Substitutions in a minibinder against a type 11 methyltransferase

The target was a type 11 methyltransferase from Clostridiaceae.

Target sequence: MGVFDLIAPVYGLFYSMQRKSFNEVLERLGEDIDFDNRKRILDAGCGTGALISVLSKGKRTVWGIDGSEKMLKVAGKKLKGKGIELFYGNVAKELPFRDKSFDMAISSYVAHGMVREDRISMYKELKRVTEGIVVIHDYNGVRSPLTSLVETLEGGDYFGFIKDPDGEMREVFSSVKILDAGKRSAWYVCVP

Starting binder sequence: MSKKDLTPEQQEAGRLAGRILTFAEDNGIKIREFPTDDQREVFEETKKYFLALAGDDYEEYFD

Predicted structure:
Amino acid sequence: MGVFDLIAPVYGLFYSMQRKSFNEVLERLGEDIDFDNRKRILDAGCGTGALISVLSKGKRTVWGIDGSEKMLKVAGKKLKGKGIELFYGNVAKELPFRDKSFDMAISSYVAHGMVREDRISMYKELKRVTEGIVVIHDYNGVRSPLTSLVETLEGGDYFGFIKDPDGEMREVFSSVKILDAGKRSAWYVCVP
Amino acid sequence: MSKKDLTPEQQEAGRLAGRILTFAEDNGIKIREFPTDDQREVFEETKKYFLALAGDDYEEYFD
Repeated sequence: MGVFDLIAPVYGLFYSMQRKSFNEVLERLGEDIDFDNRKRILDAGCGTGALISVLSKGKRTVWGIDGSEKMLKVAGKKLKGKGIELFYGNVAKELPFRDKSFDMAISSYVAHGMVREDRISMYKELKRVTEGIVVIHDYNGVRSPLTSLVETLEGGDYFGFIKDPDGEMREVFSSVKILDAGKRSAWYVCVP
Repeated sequence: MSKKDLTPEQQEAGRLAGRILTFAEDNGIKIREFPTDDQREVFEETKKYFLALAGDDYEEYFD
């Protein structure tokens, strides 16, 4: 049996878990970000579209951008007919959007995978394209052996990111408010 | 099983399993409540790949 035949069900599991978690966090924290009034939302680094599927409920337009064409094909299939615009692009470089195109942007579990220079570049572009708030959803400084192992195997910059995540954001955004999203994660709510 | 026994595709599957495990732990999700029988069987196979990437010393973190 090929590995591709083994991976698809596991992606389905992960997608379902992500949707449940995102729904629960949004139910708990939505009022803190005035979510009912956010109409034009960007998901930067959208992957398979789990967060988009949650954000697109109601009368909203949601845009997704991701650097993986493979992930975007999955997202396109899962999100068919939901008023969603998907773009191919590197979130650490100039985004294909005009200034102040969105009243909210969110990036979920993307920042820790990039080195500091790329994180700052992404924050600057998210600030440029967003007029309302930018939510960075990622790890806080609370470590676990499992998370440390997984992030070591991924080869990103988890350990660099968690040293001072909101400090890096404050270099770009006028203010940052930290909301607890999970045991080891936060919503860093940034004002452009 | 060791990392050298894995194809690049199996290594990718192992990293996905690891990501699911840490996501569930971080967000208080009980993995056993989500899988269908088919998903559970496939997930258990990919966990073997994750353990191979992680080495024997980390096996105690997974069931």

All structures and effects on binding were predicted by computer, not measured.

The starting binder served as the template, the best design so far, on which each trial was built. In the first trial, P35L left predicted affinity essentially unchanged. Proline and leucine both rested against target L13 from a binder loop, so the larger side chain found no new partner. The proline was retained.

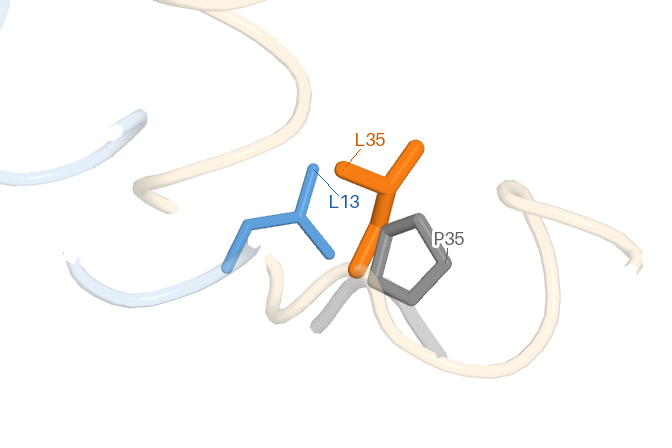
P35L beside target L13, with the old side chain in gray, the new one in orange and the target in blue. The close-ups each come from a single predicted structure, whose polar contacts are dashed; the discussion ignores those that don't recur across predictions.

The second trial combined E25R, Y58N and F62V, and predicted affinity again stayed about level. Binder E25 had formed a salt bridge with target R184. Arginine put a like charge there instead, but hydrogen-bonded to target T147 as well as S144. Binder N58 still touched target L149, while V62 lost the phenylalanine's contact with target L146. Gains and losses may have cancelled, and the template stood.

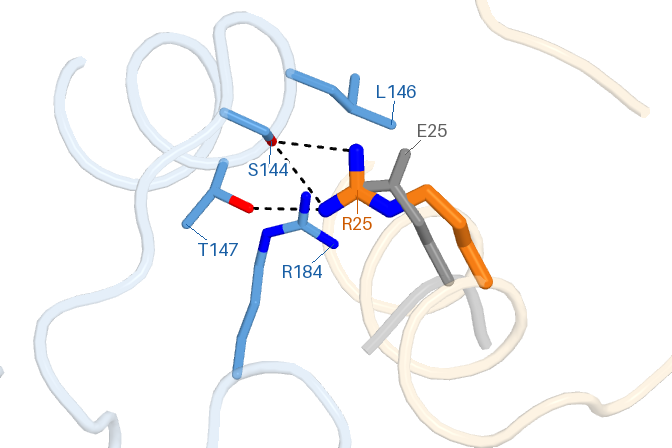
E25R with target S144, L146, T147 and R184.

With F23W, the binder was predicted to bind more weakly. The phenylalanine, on the first helix, lay among target F14, M17, Q18, S21 and Y109. Tryptophan kept these neighbours, reached target F22 and hydrogen-bonded to S21, but binder N27 lost its own bond to that serine. The larger ring may have crowded a site that phenylalanine already filled, and it was set aside.

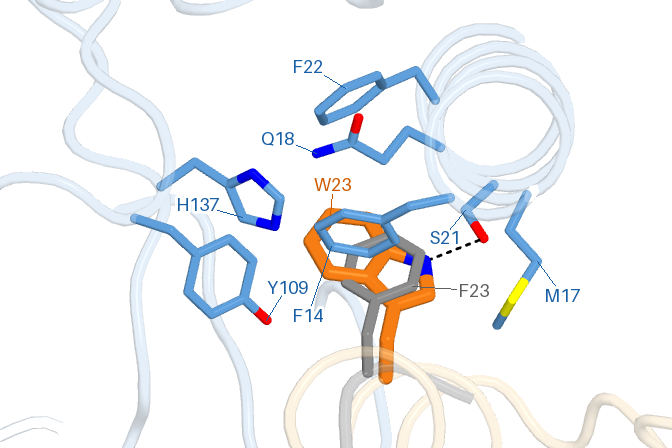
F23W among target F14, M17, Q18, S21, F22 and Y109.

Pairing I20F with D26Q made predicted affinity much lower. Binder F20 added target L13 to the isoleucine's partners, F14 and M17. Binder Q26 hydrogen-bonded to target Y109 but lacked the backbone bond that D26 had made with target K183. Between them, binder T22 lost its contacts with target L146 and V150 and its hydrogen bond to T147. The added bulk may have displaced the helix, although this trial could not apportion the effect. Neither substitution was kept.

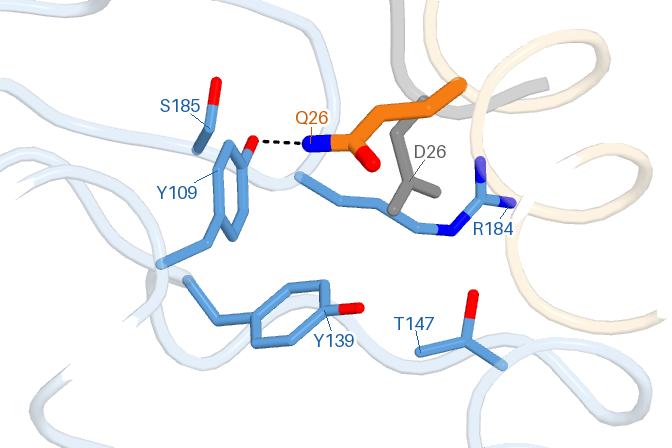
D26Q with target Y109, Y139, T147 and R184.

Predicted affinity was lower for A54F, on the binder's second helix. Alanine touched only target L149, whereas phenylalanine also covered V150 and L153. Farther along the interface, however, binder Q39 and F43 lost contact with target P9 and V10, respectively. A rigid ring may have improved the local packing at the expense of the overall fit, and alanine stayed.

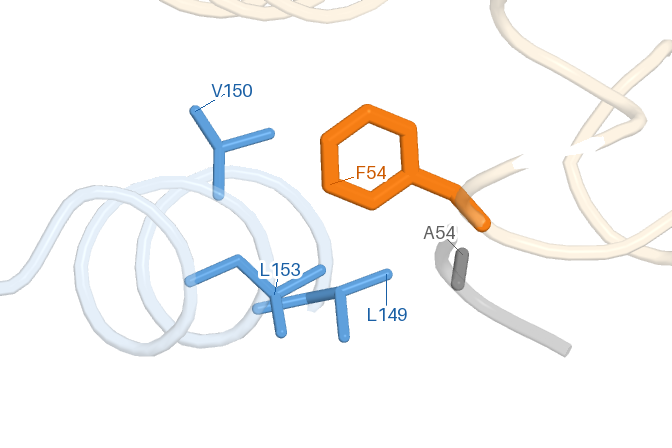
A54F against target L149, V150 and L153.

The next trial joined I20V and D26N and was predicted to bind more tightly. Valine preserved the contacts with target F14 and M17 using one carbon fewer. Asparagine gave up the backbone bond to target K183 and formed hydrogen bonds to T147 and R184. Its short amide, able both to donate and to accept, plausibly suited this polar patch, though the two substitutions were not separated. Both entered the template.

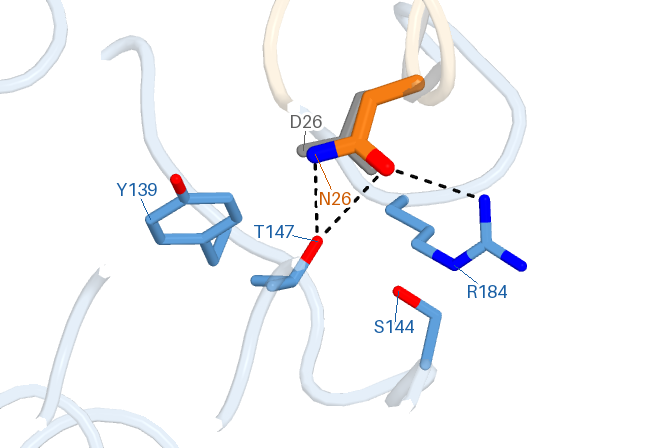
D26N with target Y139, S144, T147 and R184.

On this new template, V42A gave a higher predicted affinity. Valine had touched target P9, and the smaller alanine touched both L6 and P9. Binder Q10 and E45 also gained contacts with target V3 and L6, respectively. Removing the branched side chain probably let the second helix settle closer to the target's N-terminal helix, and alanine is also the better helix former. V42A was carried forward.

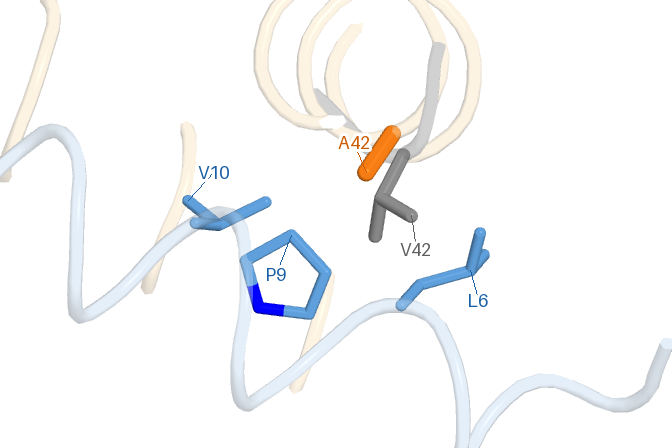
V42A facing target L6, P9 and V10.

T22Q made no appreciable difference to predicted affinity. Glutamine kept the threonine's packing against target L146 and V150 and its hydrogen bond to T147, and it reached far enough to bond to Y139. Meanwhile binder E25 lost its hydrogen bond to target S144 and its salt bridge to R184, which may have offset the gain. The template kept threonine.

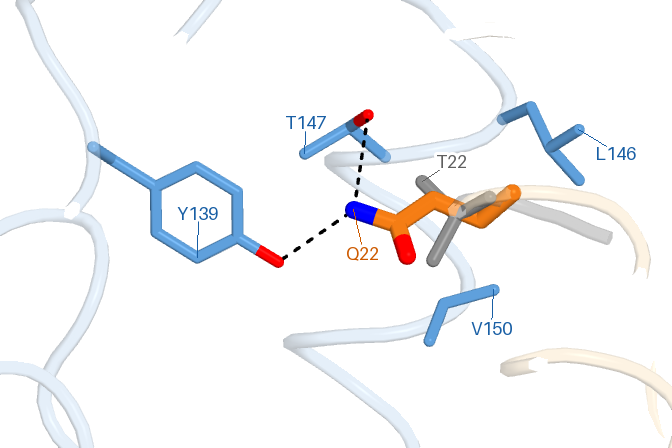
T22Q with target Y139, L146, T147 and V150.

The V20A variant was predicted to bind more weakly than the template. Valine had sat firmly against target F14 and M17, whereas alanine only grazed them. A lone methyl group was probably too small to cover this hydrophobic surface, so valine remained.

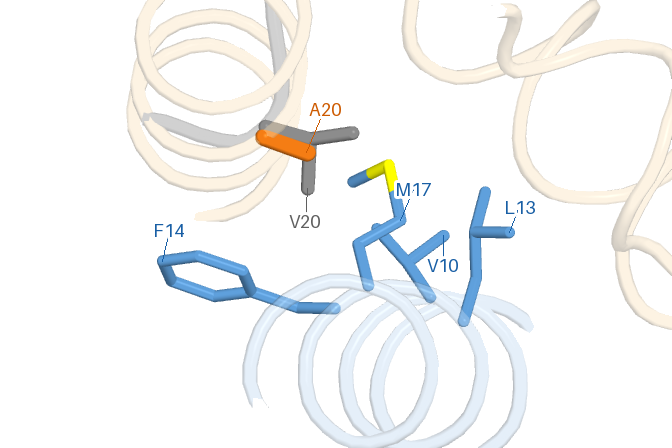
V20A near target V10, L13, F14 and M17.

L16Y lowered predicted affinity. The leucine, on the first helix, lay against target V10 and Y11, and tyrosine extended the contact to F14. Elsewhere, binder Q10 lost target V3, and binder T22 lost its contact with target L146 and its bond to T147. The longer, more polar side chain may have shifted the helix, and it was not adopted.

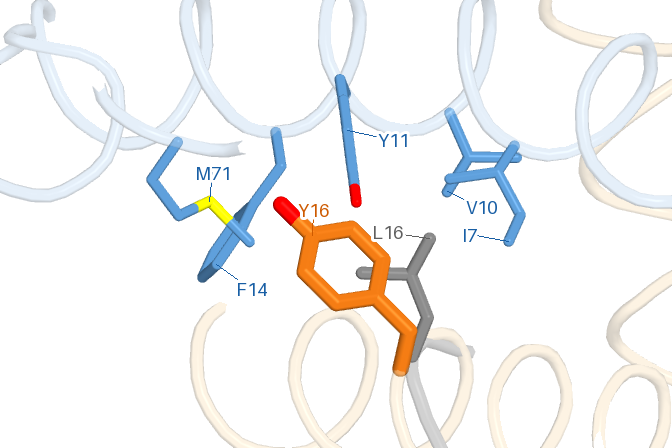
L16Y among target I7, V10, Y11 and F14.

Together, A13L, T22Q and F43L left predicted affinity about where it was. Leucine at binder position 13 packed against target L6 and I7, where alanine had made only glancing contact with V3 and I7. Binder Q22 again bonded to target Y139 and T147, while L43 kept target L13 but no longer reached V10. Binder R19 moved its salt bridge from target E154 to E151. The contacts seemed to have been redistributed without net benefit, and the template was unchanged.

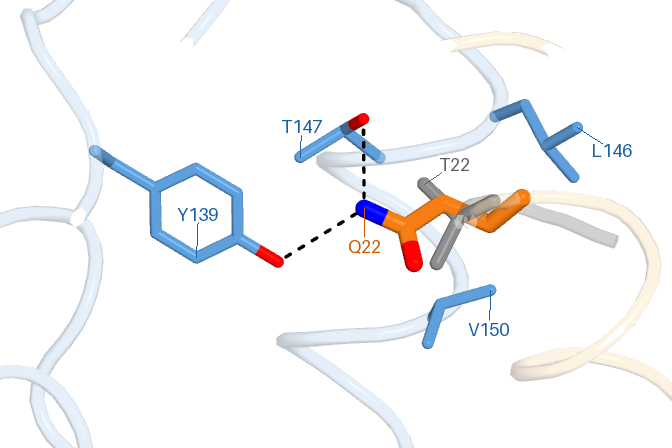
T22Q beside target Y139, L146, T147 and V150.

Predicted affinity was similarly unaffected by I29L with F43L. In the binder's loop, leucine took over the isoleucine's contact with target M17, and L43 once more touched target L13 without V10. Both positions remained hydrophobic, which probably explained the tolerance. Neither substitution was taken up.

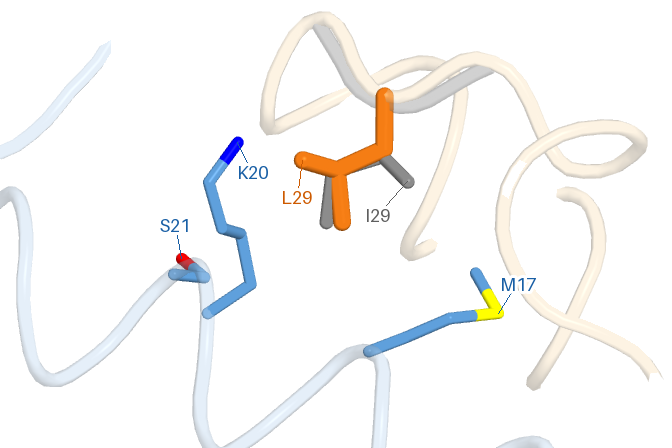
I29L near target M17, K20 and S21.

A trial of P35I, Y49F and A54L was predicted to bind about as tightly as the template. Binder I35 stayed on target L13, F49 touched target V3 in addition to L6, and L54 exchanged target L149 for L153. Binder T22 lost its hydrogen bond to target T147, so that loss did not always accompany weaker predicted binding. These largely nonpolar exchanges appeared to be accommodated, but the template stayed as it was.

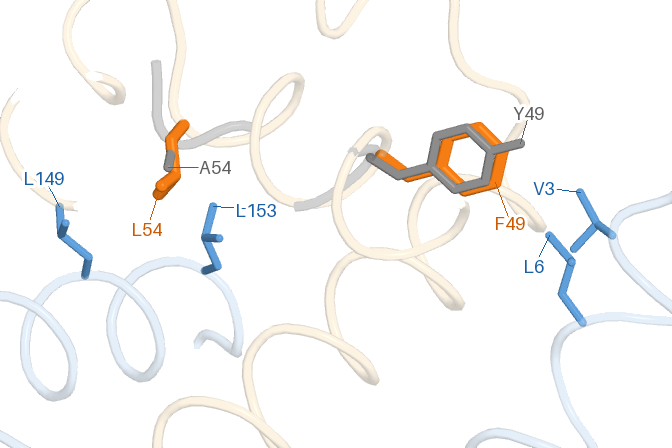
Y49F and A54L with target V3, L6, L149 and L153.

For R15P, predicted affinity was lower. The long arginine side chain had lain against target L153 and E154, while proline scarcely reached E154. Proline also lacks the backbone NH needed for helical hydrogen bonding, so it may have distorted the first helix as well. Arginine was retained.

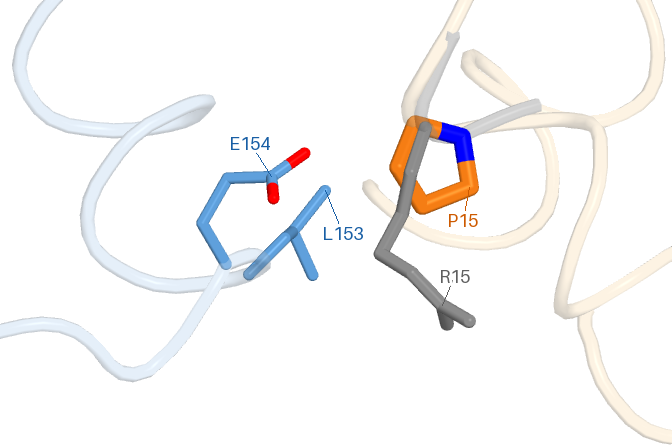
R15P opposite target L153 and E154.

The combination of E12S, N26H and A42G was predicted to bind far more weakly. Serine lost the glutamate's marginal contact with target K70. Histidine touched target Y139 and kept the hydrogen bond to T147, but not the one to R184. Glycine gave up the alanine's packing on target L6 and P9 and may have loosened the second helix. No single cause could be assigned, and all three were discarded.

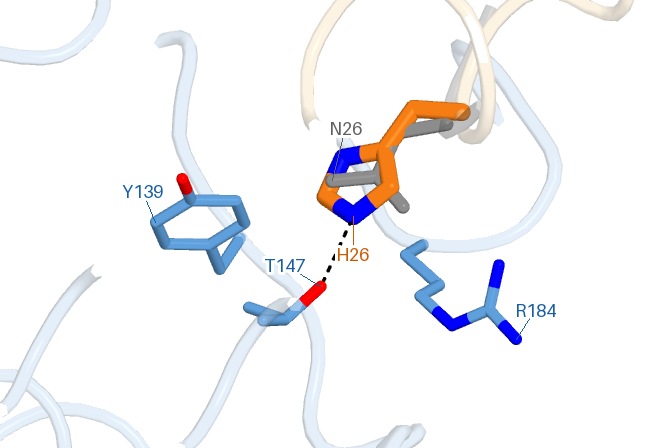
N26H with target Y139, T147 and R184.

V20F produced a large fall in predicted affinity. As in the earlier pairing with D26Q, the ring touched target L13 as well as F14 and M17, but here binder T22 and N26 both lost their hydrogen bonds to target T147. Made alone, the substitution indicated that phenylalanine was probably too bulky for the helix to seat properly. Valine stayed in the template.

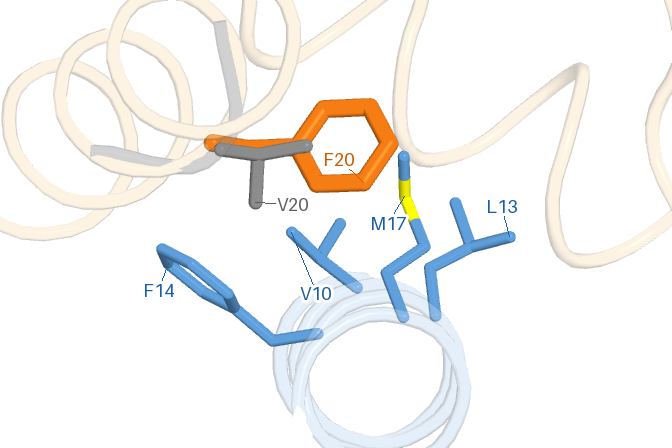
V20F among target V10, L13, F14 and M17.

With T22Q, I29L and D38E together, predicted affinity was higher. Binder Q22 bonded to target Y139 and T147, L29 kept target M17, and the longer E38 packed against target P9, which aspartate had only brushed. Binder R19 exchanged target E154 for a salt bridge to E151 and a hydrogen bond to Y139. T22Q and I29L had each appeared in trials with no predicted gain, but D38E was never tried alone, so the improvement could be credited only to the set. All three were kept.

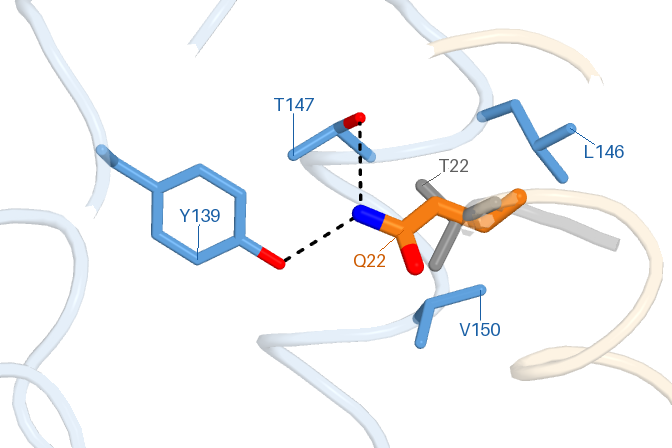
T22Q among target Y139, L146, T147 and V150.

This design was the best overall. It carried I20V, T22Q, D26N, I29L, D38E and V42A, had a confidently modelled interface, and was predicted to bind much more tightly than the starting binder.

Final binder sequence: MSKKDLTPEQQEAGRLAGRVLQFAENNGLKIREFPTDEQREAFEETKKYFLALAGDDYEEYFD

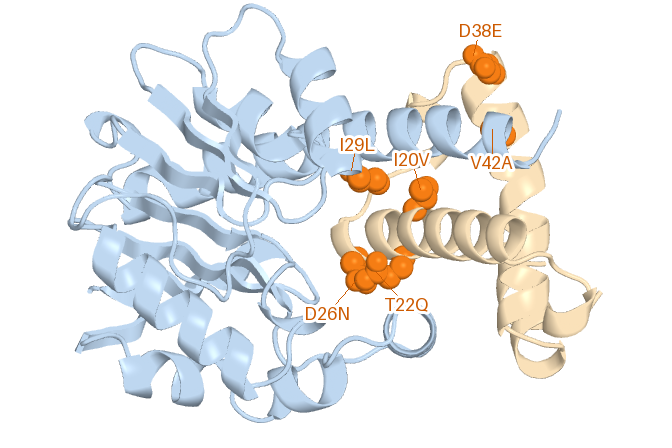
The whole final complex, with the target in pale blue, the binder in pale orange and the side chains that differ from the start as orange spheres.

For this target, the predictions favored hydrophobic side chains of closely matched size along the N-terminal helical stretch. On the binder, that meant leucine at 16 against target V10 and Y11, valine at 20 against target F14 and M17, phenylalanine at 23 among target F14, M17, Q18 and S21, and alanine at 42 against target L6 and P9. A second nonpolar patch, target L146, L149, V150 and L153, was covered by binder F50, with help from R15, L53, A54 and Y58.

At the neighbouring polar patch, the best-predicted design used an asparagine at binder position 26 to bond to target T147 and R184, a glutamine at 22 to reach target Y139 and T147, and an arginine at 19 to pair with target E151. Binder positions 29, 35, 43 and 49 appeared tolerant of other hydrophobic residues. The predictions argued against introducing or enlarging aromatic rings at binder positions 16, 20, 23 and 54, even though each added local contacts, and against alanine at 20 or proline at 15.